Reshaping a minibinder against a crab protein

A tryptophan sits amid the largely helical site studied here, with leucines, histidines and charged side chains around it. The target is a reverse transcriptase zinc-binding domain-containing protein from Eubrachyura, possibly a single domain of it, and the binder has 66 residues in two helices. All structures are predicted, and all binding changes are computed rather than measured.

Target sequence: MTTDLTDSLTNLQTTCNRHWDTELTDALQYTSLGRIRHDTRHHWWTHSPSRALDTAVTRLRIGHTRLNAHLHKLGMTDDPHCPWCPTYLDTPEHLLLQCPRHHSHRTALLQSLYPLLLRRPTLADLLGGSPDPGLAFKILKHTRTFLQKSGQLHRI

Starting binder: SLARLFRQLAEFLEHSARVRRSLIAMIRANPGDRAYIDLALEGKEEFNRIFNFLKRRIIEEARREQ

In silico complex, binder last:
Amino acid sequence: MTTDLTDSLTNLQTTCNRHWDTELTDALQYTSLGRIRHDTRHHWWTHSPSRALDTAVTRLRIGHTRLNAHLHKLGMTDDPHCPWCPTYLDTPEHLLLQCPRHHSHRTALLQSLYPLLLRRPTLADLLGGSPDPGLAFKILKHTRTFLQKSGQLHRI
Amino acid sequence: SLARLFRQLAEFLEHSARVRRSLIAMIRANPGDRAYIDLALEGKEEFNRIFNFLKRRIIEEARREQ
């Protein structure tokens, strides 16, 4: 019984890895001309603050973060709460809009958004959900500043 | 319980498939943007770390319930 379960889980994992490998290889070949691939090799191994911000925003938008509520849903931690607010779930909404640990940075974020919005921003607003692309870009820039200044990129 | 762990695995697999498809689409739409390529490479590594963690928990729980 346990051996059969292990084999089944391993087969499932292998299938999922094939999906990752096949689709990524195809996409890289599609986007990687021979010259572009050579030019970007060192870039792939170099990390910069701008790249870290871009990946953090993307993780937030697709819901794939290292925040405790998400990790708890996946069974990776026993505690889904904010490290500083033990009665509140550690979610993107809590981080960006509620957690008092980041009050000064949130105040700066909200002040920057004041001339852009007639209302308190929602999580969707902060992650680029406005139907106006120009507004969405401006708001997202301020969200990036919050993430950088708050020092929370490692948790995204 | 074992049932809860299987539910967590199923939810993770559905989430991971969405993440994979989104990142692949972003790479194809933004061929010069290395951030999506980096995130996709990390995504496969993260998938396997999480899968291995859940697999280990499922196997251990299955032995306890025998």

Substitutions are always in the binder. Each round modifies the running best, initially the starting design.

Round 1. E46D/L54Q changes the second helix, where E46 forms salt bridges with target R59 and R66 and hydrogen-bonds to H64, and L54 grazes target L74. Relative to the running best, the pair is predicted to strengthen the association and is carried forward. The shorter D46 keeps target R59 and H64 but loses R66, while Q54 hydrogen-bonds to the backbone of target L74. That new bond may contribute, since an amide can satisfy a backbone group that leucine cannot.

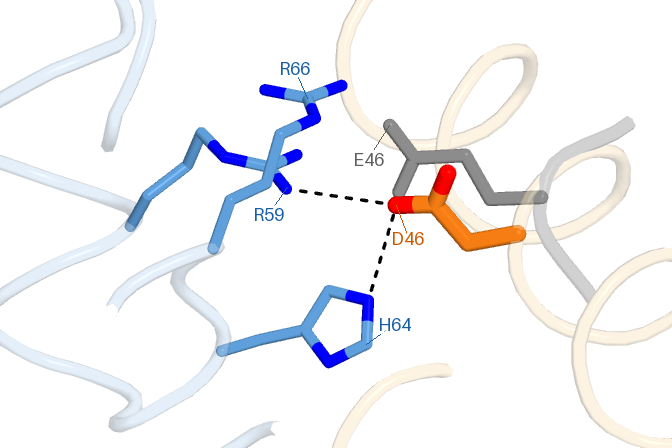
E46D with target R59, H64 and R66, showing the old side chain in gray, the new one in orange and target residues in blue. The close-ups each come from a single predicted structure, whose polar contacts are dashed; the description keeps to bonds found in a majority of the models.

Round 2. In R20Y/D33N, the first-helix arginine being replaced lies against target H19, W20 and E23, forming a salt bridge with E23. Loop residue D33 only brushes target L33. Modelled in complex, the variant is seemingly a weaker binder and is dropped. Y20 hydrogen-bonds to the backbone of target W20 and L24, and N33 has no stable contact. Losing the charge at position 20 may be costly, even though binder R28 now pairs with target E23.

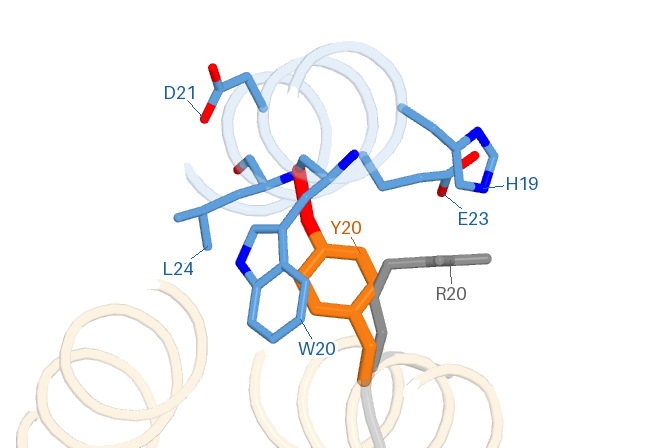
R20Y with target H19, W20, D21, E23 and L24.

Round 3. G43M/N52D replaces a second-helix glycine that hardly reaches target W20 and an asparagine hydrogen-bonded to target Q13. Predicted affinity improves over the running best, and both substitutions stay. M43 packs against target W20, R59 and H64, while D52 preserves the bond to Q13. Methionine plausibly fills space that glycine leaves empty, and it also suits a helix better.

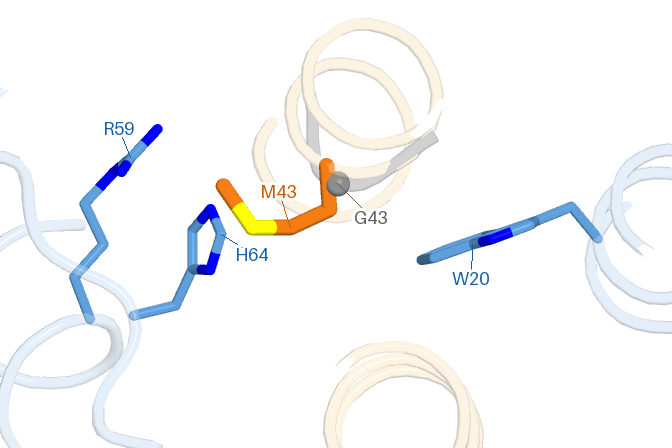
G43M with target W20, R59 and H64.

Round 4. I37V/L41K alters second-helix residues that rest on target L28 and skim target L24, respectively. With this pair, modelled binding holds steady, so the running best stands. V37 still meets target L28, and K41 lies against target L24, probably through the hydrocarbon part of its side chain.

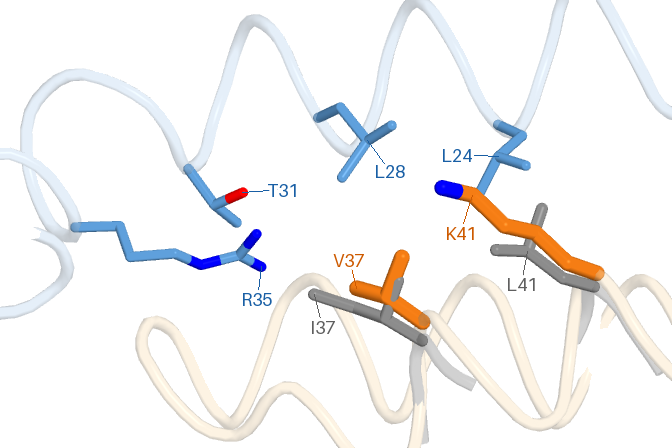
I37V/L41K with target L24, L28, T31 and R35.

Round 5. L13E/R20A replaces first-helix L13, which packs against target L12, and R20, the partner of target H19, W20 and E23. Computed affinity declines sharply from the running best, and the pair is discarded. E13 only grazes target C16, and A20 retains just target W20. Losing a hydrophobic contact and a salt bridge together likely explains the drop, though their shares cannot be separated.

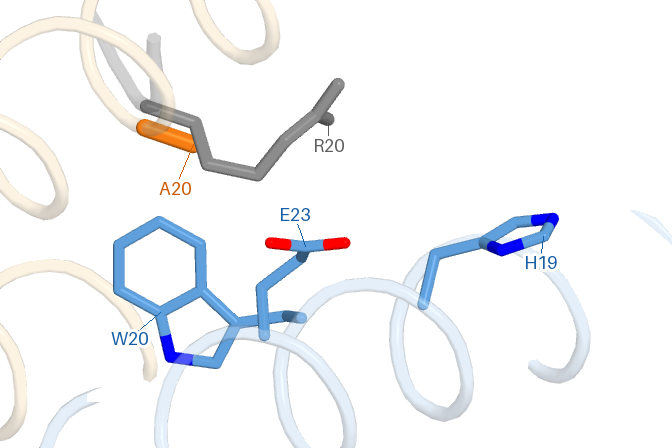
R20A with target H19, W20 and E23.

Round 6. L23F/A40Q enlarges first-helix L23, which sits against target I62, and second-helix A40, which lightly touches target W20 and L24. Relative to the running best, the predicted association weakens, and neither is kept. F23 adds target T58, and Q40 packs against target W20 and L24. These fuller contacts do not explain the decline.

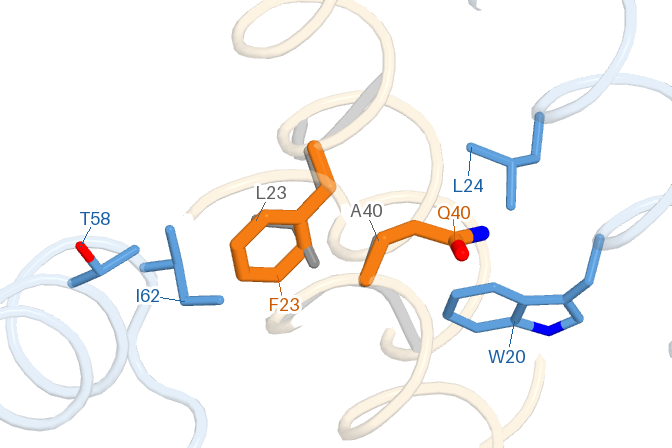
L23F/A40Q with target W20, L24, T58 and I62.

Round 7. R57Y/R63V exchanges two arginines late in the second helix, one glancing off target G75 and the other resting on target T2. The modelled variant appears to bind less well and is set aside. Y57 and V63 make much the same contacts, which leaves the cause unclear.

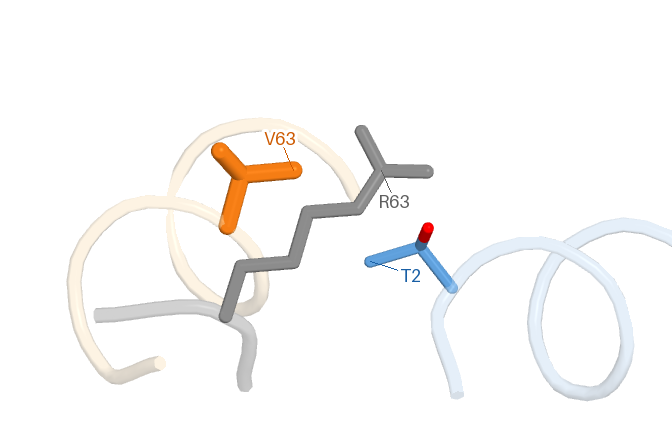
R63V with target T2.

Round 8. E42I/R63A replaces second-helix E42, salt-bridged to target R59, and R63, the neighbour of target T2. Predicted affinity is diminished, so the running best remains. I42 and A63 scarcely reach those partners. Isoleucine cannot balance the charge of target R59 or nearby R66, which may account for part of the loss.

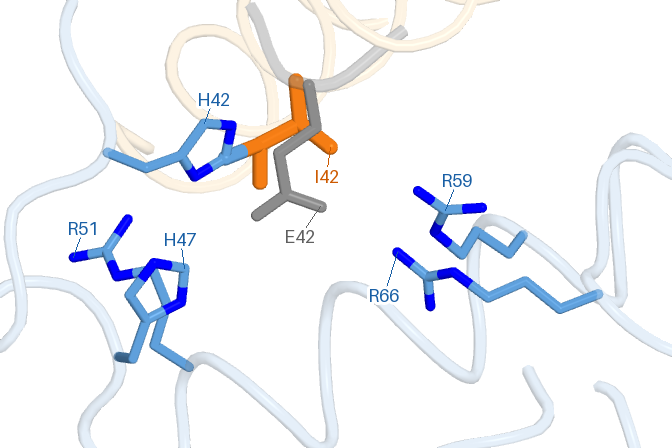
E42I with target H42, H47, R51, R59 and R66.

Round 9. I37W/K44R involves I37, against target L28, and second-helix K44, which lies along target N17 and W20 and forms a salt bridge with D21. With these substitutions, computed binding is about unchanged, and they are not adopted. W37 spreads over target L24, L28 and L33 without evident benefit. R44 loses target N17 but keeps W20 and the D21 bridge, suggesting that either positive side chain serves.

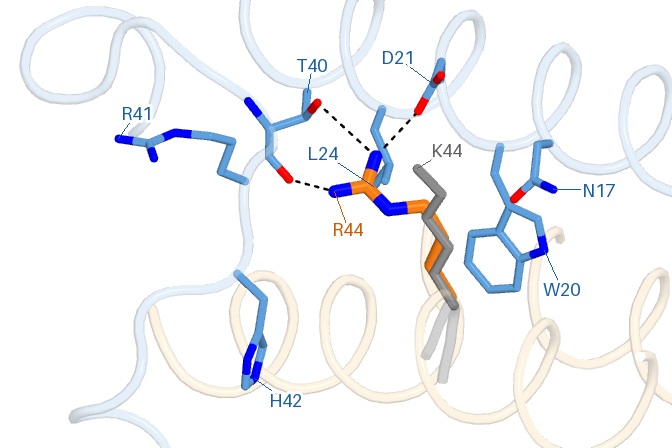
K44R with target N17, W20, D21, L24, T40, R41 and H42.

Round 10. S16M/A35R changes first-helix S16, which just brushes target W20, and A35, which has no lasting contact from its place early in the second helix. The prediction is an improvement, and the variant becomes the running best. M16 packs against target H64, while R35 lies against target D54 and makes a backbone hydrogen bond with target R51. The longer side chains seem to engage unused surface, although binder E42 and D46 both lose their bridges to target R59.

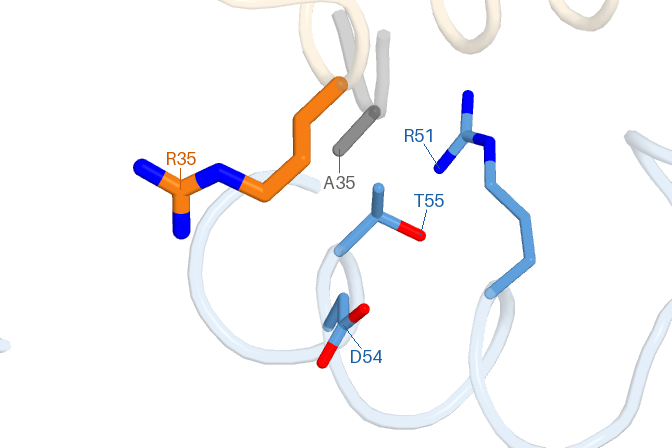
A35R with target R51, D54 and T55.

Round 11. V19A/R63L replaces first-helix V19, in light contact with target W20, I62 and H64, and R63, against target T2. Relative to the running best, the pair is expected to weaken the association and is dropped. A19 only grazes target I62, possibly leaving a gap. L63 still meets target T2, so any cost of removing this arginine is not apparent from its contacts.

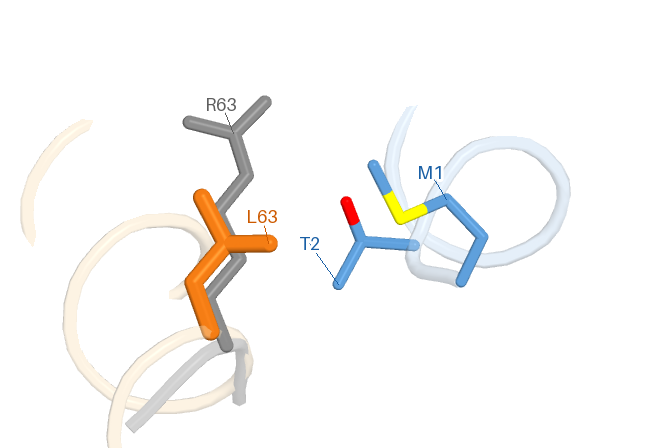
R63L with target M1 and T2.

Round 12. R28M/G32W alters first-helix R28, resting on target A27, and loop residue G32, which skims target T31. In the modelled complex, the variant seems a weaker binder and is not retained. M28 adds target Y30, and W32 reaches target H38, R41 and W45, but binder D38 loses its packing against target R51. One possibility is that the loop needs the flexibility of glycine.

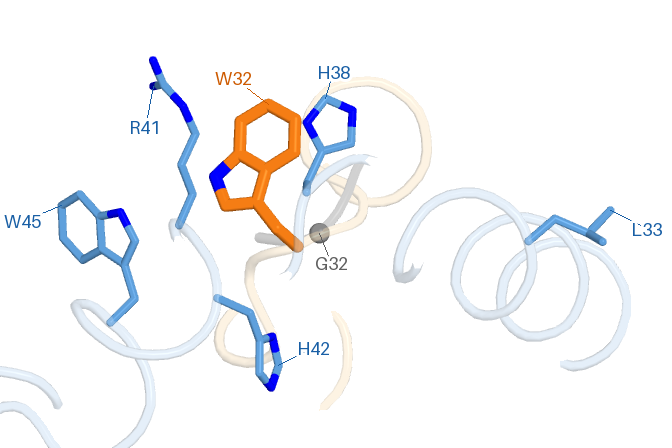
G32W with target L33, H38, R41, H42 and W45.

Round 13. K44R/I59V revisits K44, the partner of target N17, W20 and D21, and shortens second-helix I59, which packs against target T6. Predicted affinity stays about level, and the running best stands. R44 again keeps target W20 and the D21 bridge, and V59 still reaches target T6. Both substitutions conserve the chemistry, which probably explains the tolerance.

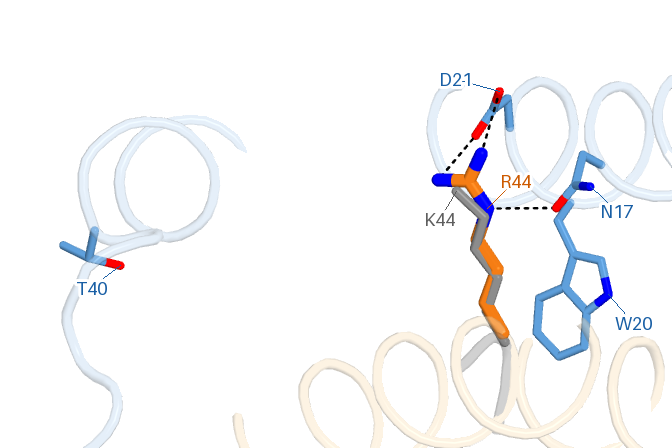
K44R with target N17, W20, D21 and T40.

Round 14. I37V/N48M changes I37, on target L28, and second-helix N48, which hydrogen-bonds to target Q13 and N17. With this pair, modelled binding barely moves, and neither is carried forward. V37 holds target L28, while M48 packs against target N17 and has a backbone hydrogen bond with Q13. Packing may compensate for the lost amide.

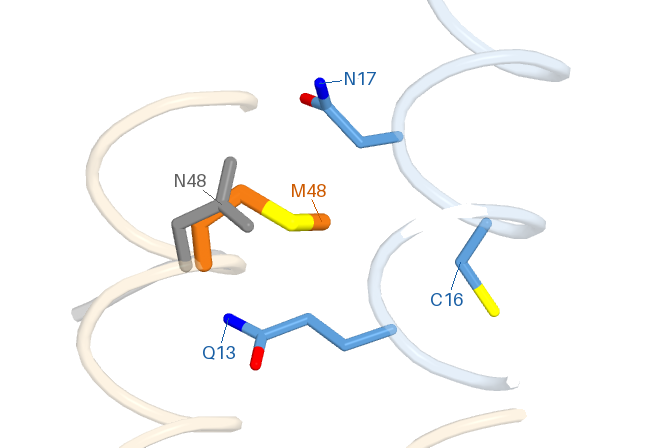
N48M with target Q13, C16 and N17.

Round 15. R35F/A40Y replaces R35, which engages target R51 and D54, and A40, at the edge of target W20 and L24. Computed affinity shows no clear departure from the running best, which stays. F35 covers target H47, R51, D54 and T55. Y40 packs against target W20 and L24 and hydrogen-bonds to the W20 backbone. Both rings evidently find room, but contacts lost by binder L13, I24 and Y36 may offset the additions.

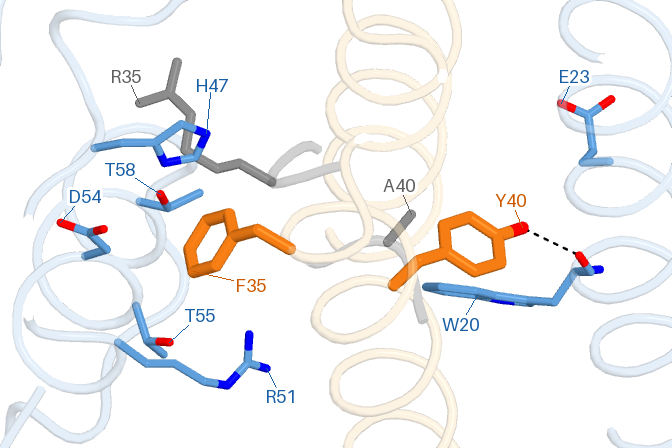
R35F/A40Y with target W20, E23, H47, R51, D54, T55 and T58.

Round 16. R20H/A40D exchanges R20, with its packing on target H19 and W20 and bridge to E23, and A40, near target W20 and L24. Relative to the running best, the predicted association weakens, and the pair is dropped. Binder H20 and D40 both hydrogen-bond to target W20, but the E23 bridge is gone, as with tyrosine and alanine. This repeated loss points to a need for arginine's charge and reach, though a carboxylate in nonpolar surroundings at position 40 may also hurt.

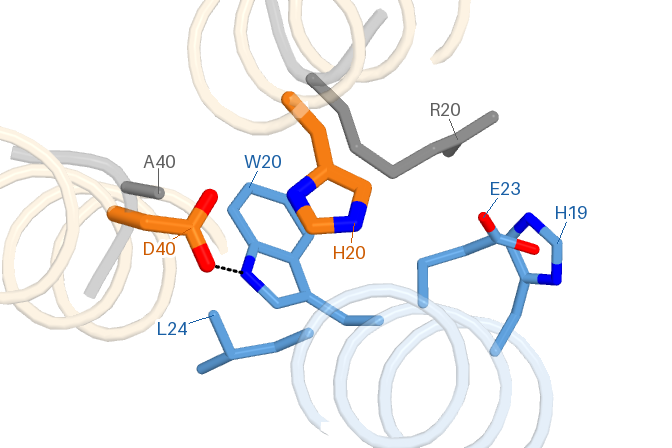
R20H/A40D with target H19, W20, E23 and L24.

The best design overall comes from round 10 and carries S16M/A35R/G43M/E46D/N52D/L54Q. It is predicted to bind far better than the start, with a confidently modelled interface.

Final binder: SLARLFRQLAEFLEHMARVRRSLIAMIRANPGDRRYIDLALEMKEDFNRIFDFQKRRIIEEARREQ

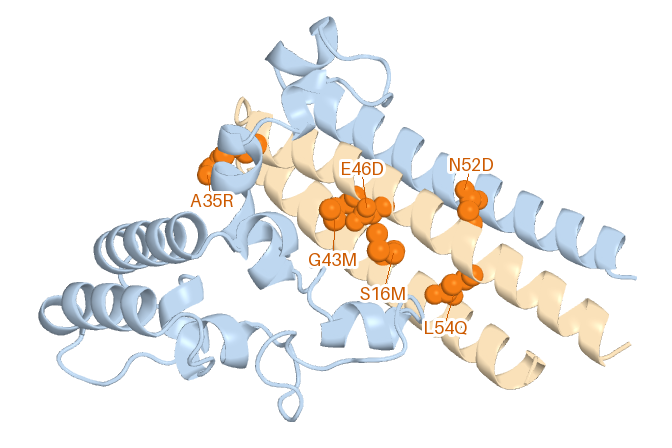
The final complex, with the target in pale blue, the binder in pale orange and side chains that differ from the start as orange spheres.

The predictions favor a binder that surrounds target W20 and H64 with long side chains: methionines at 16 and 43, arginine at 20 paired with target E23, and lysine or arginine at 44 paired with target D21. Hydrophobic binder residues L13, F47, F51 and I58 cover the target's first helix, though only L13 is varied here. Toward the margins, the favored design has glutamine at 54 for the target L74 backbone, arginine at 35 beside target D54, and acids at 38 and 42 facing target arginines. Positions 37, 48 and 59 tolerate the alternatives tried.

The predictions argue most consistently against replacing binder R20 or R63, and they advise caution over making position 13 acidic, shrinking V19, removing the charge of E42 or adding bulk at L23 or G32. Because every substitution comes with a partner, these preferences remain inferences, and extra contacts alone do not reliably raise predicted affinity.